# Designing a minibinder against tail completion protein gp17

The target was the bacterial tail completion protein gp17, or possibly one domain of it, and the binder was a 90-residue miniprotein. Every structure and binding outcome here was predicted, with no experiment to support it.

Target sequence: MIKKINLIDLHEAIKNKLEEKTDLRAYDVVPEDVKAPFLSLQCVGKEDSSTKTMFIEKFMFYIHCFAEGDSSTKIYDVINKVEEALTEDIELPSEYNLVNQVEEGIVQIITETETFEKRAILEYSFNICYGFKCKI

Starting design: GKKLKIYVADASREEVIELARKKLEEKKDSNEPFAFAIHNEKTDEYVFGIVQDGKYGYIEVDADEAPFFISQFNRLLSGKIKKIPFSYQN

The two are predicted to dock like this:
């Protein structure tokens, strides 16, 4: 029986890497009155990605970047910080094995109508190996 | 600690698999984890072998996947992880 990763552990690993390398808070649920810049982290789904050699699940996350809207350079700076941070692999508990993480790209850049804050949605995928497929 | 031994071959796919099976047969009763790889220069593919917890098998791996397998087997042999889950296919 294969033990699959706990979503809480995966979320925490992504959050910790982001906070460590960007110096920005990464929220699950954004509190009221939090001042930009900050990040929000959302698991959007998972799917089987097994190969002939490995049992793999692919987890898809959105990383929401928030910046003040008085200049486009501010949202671009937050995006760059996230992208630089995630050139390093996340760190999982030792019983789980990250095959790779993939920068899927920028889904959207938006200006919030009420606040004029800027928001960017970045998609990353995390491929987790649960074990190998062997022959005899 | 121990490191993964990577042998080099220049042979047919079937010949490399048979080499892997022979080495697995020699070590199948080992009380400690045993692992190796054979890099086939003719095909640029790898065959990894593992003996663990009374089970053994081999895995045919292309060059793109090989770094991950090398890393995981080195973690096993150094004692960083106790075992690598695997199952038989076919």
């Amino acid at each position: 029986m294969i033990k699959k990763i706990n979503l809480i552990d995966l979320h925490e690993a992504i959050k910790n890497k982001l906070e460590e390398k960007t110096d920005l808070r990464a929220y699950d649920v954004v509190p009221e009155d939090v001042k930009a810049p900050f990040l929000s982290l959302q698991c959007v789904g998972k799917e089987d990605s097994s190969t002939k050699t490995m049992f793999i699940e692919k987890f898809m996350f959105y990383i929401h970047c928030f910046a003040e809207g008085d200049s486009s350079t501010k949202i671009y700076d937050v995006i760059n910080k996230v992208e630089e941070a995630l050139t390093e692999d996340i760190e999982l508990p030792s019983e789980y094995n990250l095959v790779n993480q993939v920068e899927e790209g920028i889904v959207q850049i938006i200006t919030e109508t009420e606040t004029f804050e800027k928001r960017a949605i970045l998609e990353y995928s995390f491929n987790i190996c649960y074990g190998f497929k062997c022959k005899i | 600690g121990k490191k993964l031994k990577i042998y080099v071959a220049d042979a047919s796919r079937e010949e490399v698999i048979e080499l892997a099976r022979k080495k697995l047969e020699e070590k199948k009763d080992s009380n400690e984890p045993f692992a190796f790889a054979i890099h086939n220069e003719k095909t640029d593919e790898y065959v990894f072998g593992i003996v663990q917890d009374g089970k053994y098998g081999y895995i045919e791996v292309d060059a793109d996947e090989a770094p991950f397998f090398i890393s995981q087997f080195n973690r096993l042999l150094s004692g960083k992880i106790k075992k690598i889950p695997f199952s038989y296919q076919n």

The binder's strand 5 and the preceding loop formed backbone hydrogen bonds with target F132 and C134, while strand 4 did so with target K135. Helix 2 laid binder F68 and F69 against a hydrophobic patch around target M54 and F132. Binder E60 made a salt bridge with target K135.

Each round mutated the parent, meaning the best design so far.

## Round 1: P85N

With P85N, the design was expected to be a stronger binder and became the parent. In the loop before strand 5, asparagine kept proline's backbone hydrogen bond to target F132 and added a bond to the backbone of target Y130. Proline has no hydrogen to donate, so the new polar group plausibly explains the gain.

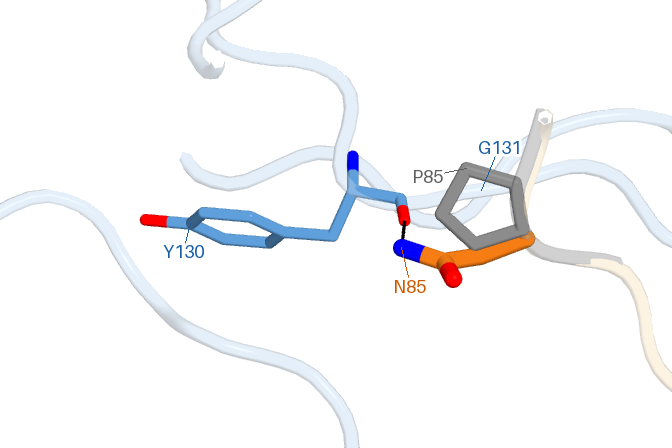
P85N near target Y130 and G131, with the old side chain gray, the new one orange and target residues blue. In every panel, a dashed line is a polar contact in that particular model; the description keeps to bonds found in a majority of the models.

## Round 2: Y58M, Y88L, Q89W

Together, Y58M, Y88L and Q89W gave a much weaker predicted binder. On strand 4, M58 stopped packing against target K135. On strand 5, L88 only grazed target C134 and I136, and W89 lost the packing on target K133. Backbone bonds at 58 and 89 survived, suggesting that strand pairing needs side-chain support.

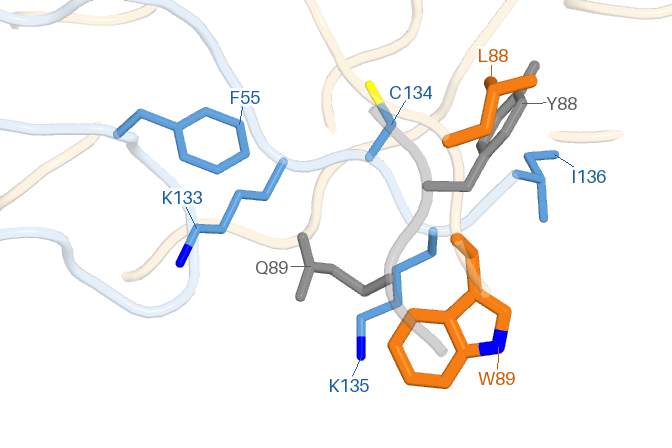
Q89W and Y88L beside target F55 and K133 through I136.

## Round 3: E65Q, F73I, Y88M

The combination of E65Q, F73I and Y88M was expected to bind far more weakly. In the parent's helix 2, E65 hydrogen-bonded to target T51 and T53, and F73 touched target F132, while Y88 covered target C134 and I136. The mutant could not be placed reliably, so its contacts offered no explanation.

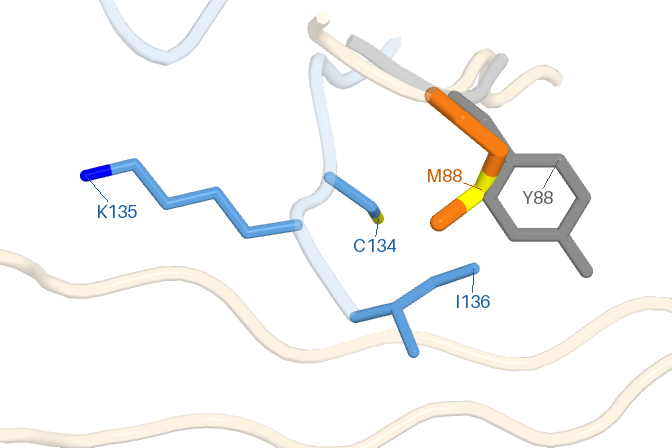
Y88M with target C134, K135 and I136.

## Round 4: Y88F

Y88F alone made for a weaker predicted binder. The strand 5 ring still met target C134 but no longer packed on I136. Only a hydroxyl had been removed, so that group may help extend or position the ring.

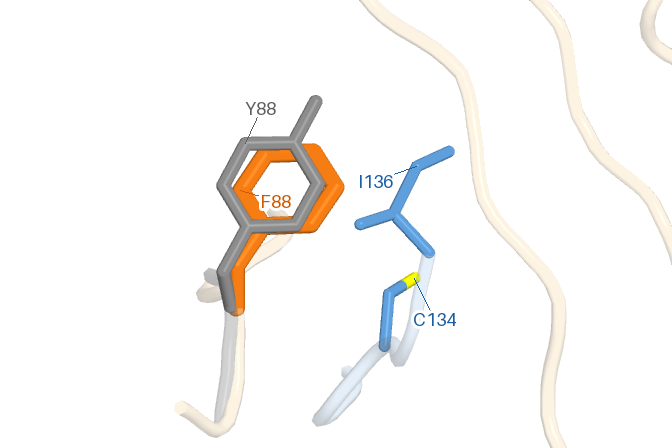
Y88F next to target C134 and I136.

## Round 5: R21L, Y58F, E60Q

A weaker binder was expected from R21L, Y58F and E60Q. On helix 1, leucine could not replace arginine's hydrogen bond to the backbone of target I136. F58 kept tyrosine's contacts, but Q60 reduced the salt bridge with target K135 to a neutral hydrogen bond. These polar losses may have outweighed relief of a like-charge approach between binder R13 and target K135.

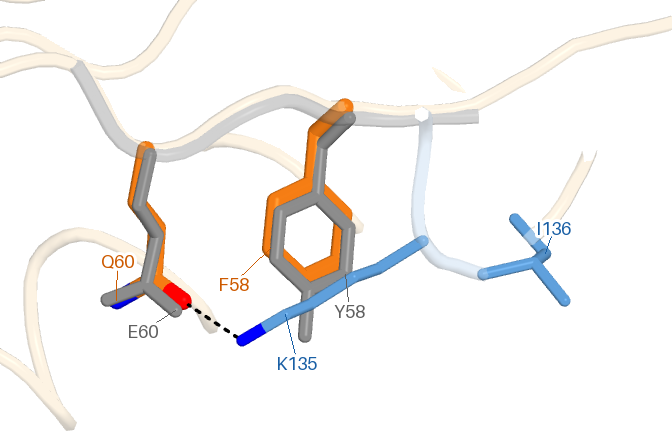
Y58F and E60Q near target K135 and I136.

## Round 6: Y56H, I84L, S87T

Y56H, I84L and S87T yielded a stronger predicted binder, and all three were carried forward. Position 56 still only brushed target I136, and loop position 84 still packed on target F132. On strand 5, threonine kept serine's backbone bonds and, with its extra methyl group, reached target F55. That packing may have helped, although neighboring contacts also shifted and no mutation was tested alone.

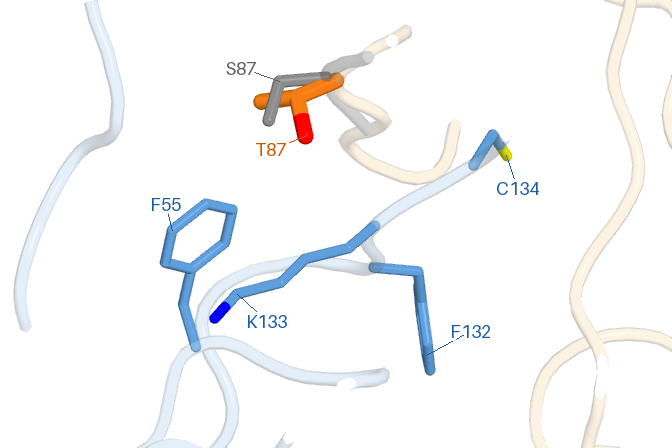
S87T among target F55, F132, K133 and C134.

## Round 7: R21G, E60D, F68W

The design carrying R21G, E60D and F68W was expected to be a far weaker binder. Glycine gave up the bond to target I136, while the shorter D60 preserved the salt bridge. On helix 2, W68 kept target M54 and V99 and touched N97, but lost C129 and F132. The larger ring may have fitted this patch poorly.

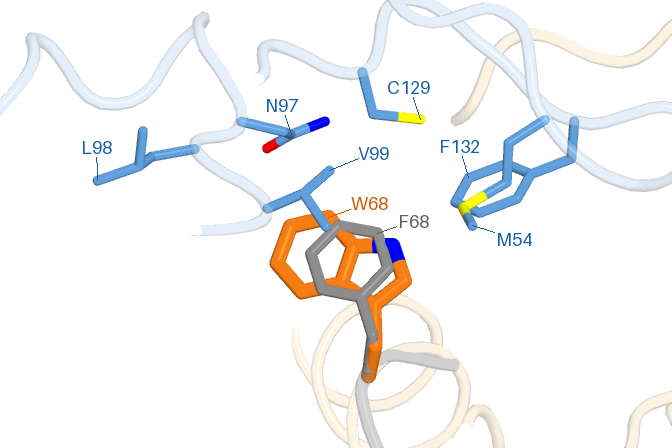
F68W facing target M54, N97, V99, C129 and F132.

## Round 8: Y58F, E60D, F68W

Combining Y58F, E60D and F68W also produced a weaker predicted binder. F58 and D60 retained their contacts, whereas W68 again missed target C129 and F132, and binder E65 lost target T51 and M54. Tryptophan was thus a likely suspect, though never isolated. The drop was smaller than in round 7, perhaps because binder R21 remained.

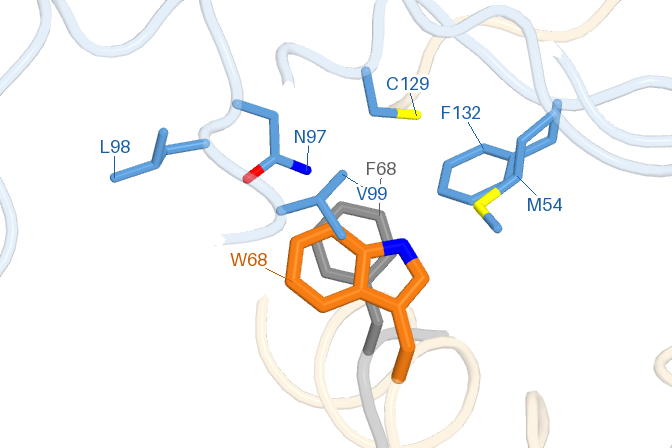
F68W with target M54, N97, V99, C129 and F132.

## Round 9: F68K

On its own, F68K was expected to weaken binding greatly. Phenylalanine had packed against target M54, V99, C129 and F132, but lysine reached only M54. A flexible, charged chain is probably a poor substitute for a flat ring on this nonpolar surface.

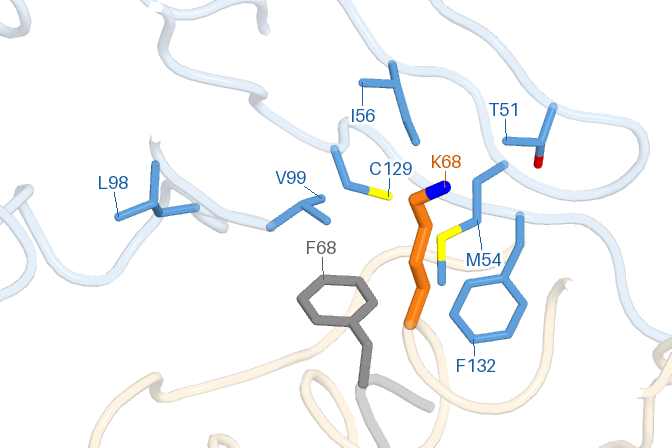
F68K near target M54, V99, C129 and F132.

## Round 10: Y58W

Y58W left predicted binding about the same, and the parent stayed. Tryptophan preserved the strand 4 contacts with target K135 and I136 and added a hydrogen bond to the I136 backbone. The site evidently had room for a larger ring, but the extra bond brought no clear benefit.

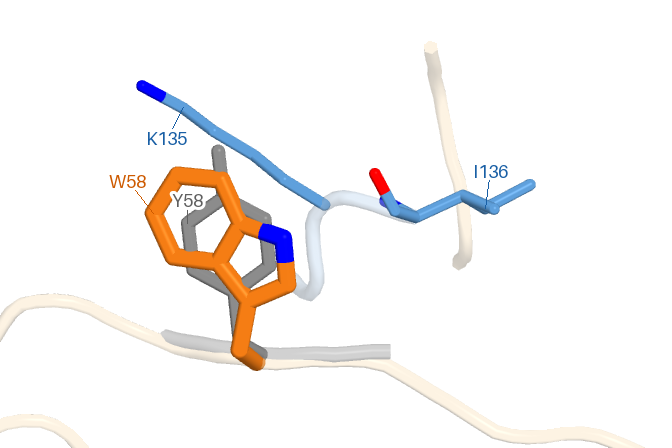
Y58W alongside target K135 and I136.

## Round 11: F68A

A far weaker binder was predicted for F68A. Alanine's methyl group is too small to span the patch from target M54 to F132, and no dependable binding arrangement emerged. Alongside F68K, this pointed to the phenylalanine as an anchor.

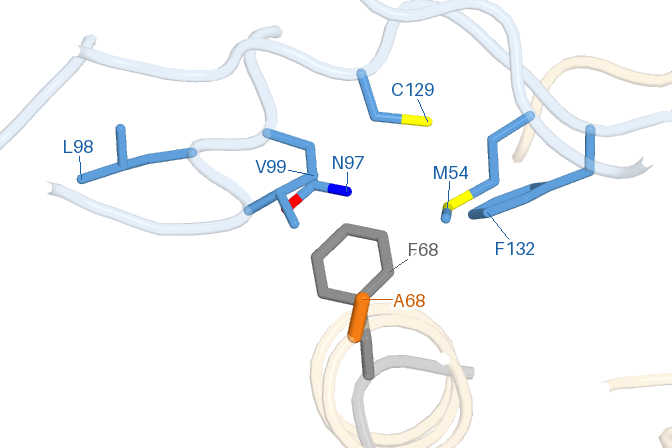
F68A opposite target M54, V99, C129 and F132.

## Round 12: Q72N, F86L, T87Y

With Q72N, F86L and T87Y, the design was expected to be a stronger binder and replaced the parent. On helix 2, N72 traded packing on target N97 for a hydrogen bond to it, while binder R75 lost its own. L86 maintained packing on target F132 and C134. Y87 kept the strand pairing and spread from target F55 onto I2 and G131. This broader coverage is a plausible cause, but the credit cannot be divided.

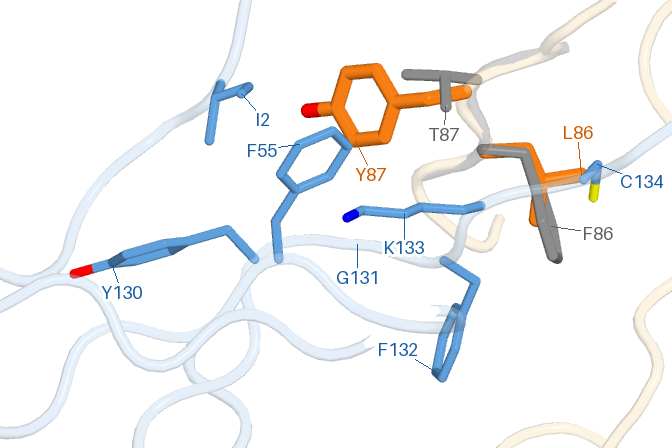
T87Y and F86L with target I2, F55, G131, F132 and C134.

## Round 13: K23R

K23R was expected to bind about as well as the parent and was not kept. Neither positively charged side chain made lasting contact with the target from this helix 1 position.

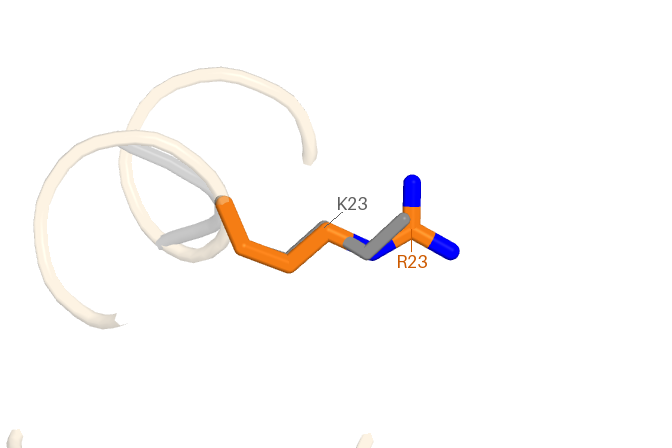
K23R, with no target residue close enough to draw.

## Round 14: N31K, F69I, Y88F

N31K, F69I and Y88F resulted in a weaker predicted binder. Loop position 31 remained out of contact. On helix 2, the smaller I69 kept target F132 but lost T53 and M54, a likely cost. F88 retained both target C134 and I136 this time, so lost I136 packing cannot fully describe that mutation.

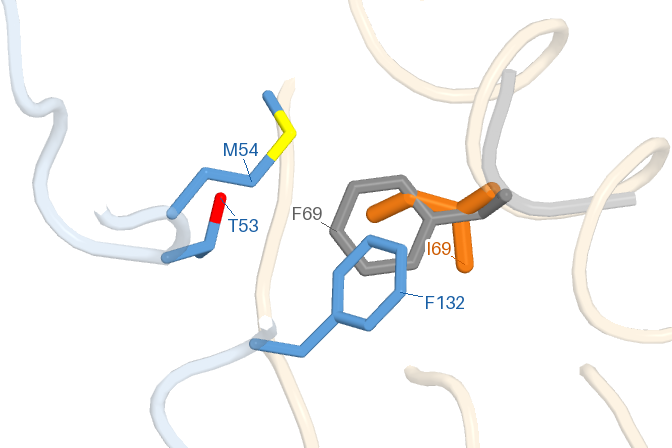
F69I beside target T53, M54 and F132.

## Round 15: I59Y, N85F, Y88K

Much weaker binding was expected after I59Y, N85F and Y88K. On strand 4, Y59 exchanged target T53 for F132. F85 forfeited the bond to target Y130, and K88 lost target C134. Binder L86 also came away from target F132 and C134, possibly displaced by the bulky tyrosine. New contacts at binder 87 and 89 apparently did not compensate.

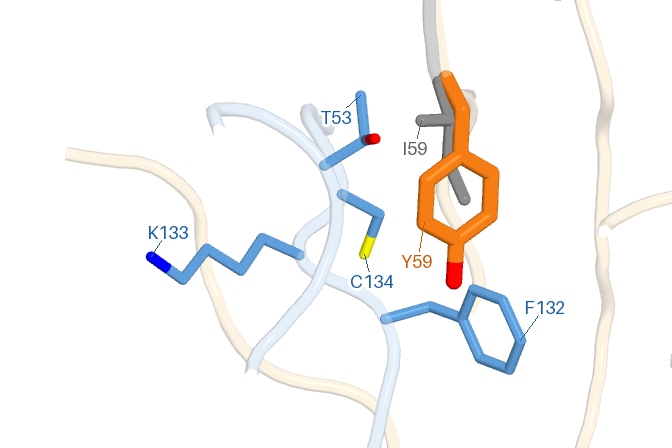
I59Y among target T53, F132, K133 and C134.

## Round 16: R21K, L24A, E32K

R21K, L24A and E32K gave an essentially unchanged binding prediction, so the parent remained. Positions 24 and 32 had no persistent target contacts before or after. K21 lost the hydrogen bond to target I136, suggesting that this bond was dispensable here and may not explain the declines in rounds 5 and 7.

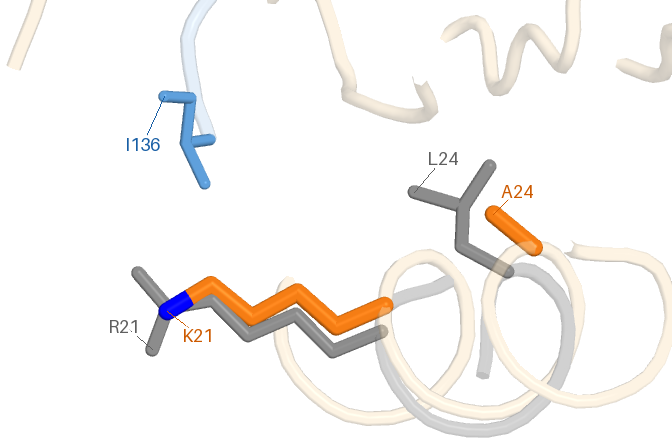
R21K and L24A near target I136.

## The best design

The round 12 design was the best overall, with a confidently modelled interface, and was expected to be a far stronger binder than the start. It carried Y56H, Q72N, I84L, P85N, F86L and S87Y.

Final sequence: GKKLKIYVADASREEVIELARKKLEEKKDSNEPFAFAIHNEKTDEYVFGIVQDGKHGYIEVDADEAPFFISNFNRLLSGKIKKLNLYYQN

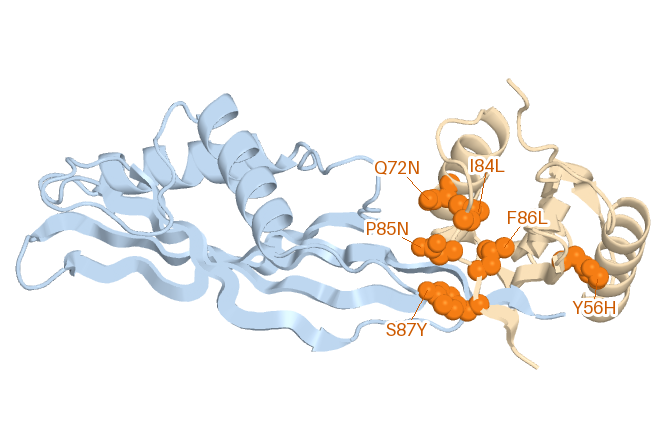
The final complex, with the target pale blue, the binder pale orange and side chains differing from the start as orange spheres.

## What this target wants

The predictions favored backbone pairing along target F132 to K135, backed by hydrophobic packing. Single mutations gave the clearest guidance: phenylalanine at binder 68 for the patch of target M54, V99, C129 and F132; asparagine at 85 to bond with target Y130; and tyrosine at 88 over target C134 and I136. Binder 58 accepted either tyrosine or tryptophan.

Combined mutations more tentatively favored tyrosine at binder 87 against target I2 and F55, phenylalanine at 69, isoleucine at 59 and an acidic residue at 60 facing target K135. The predictions argued against small or charged residues at 68, probably tryptophan there too, and against replacing Y88. Mutations away from the interface showed no clear benefit.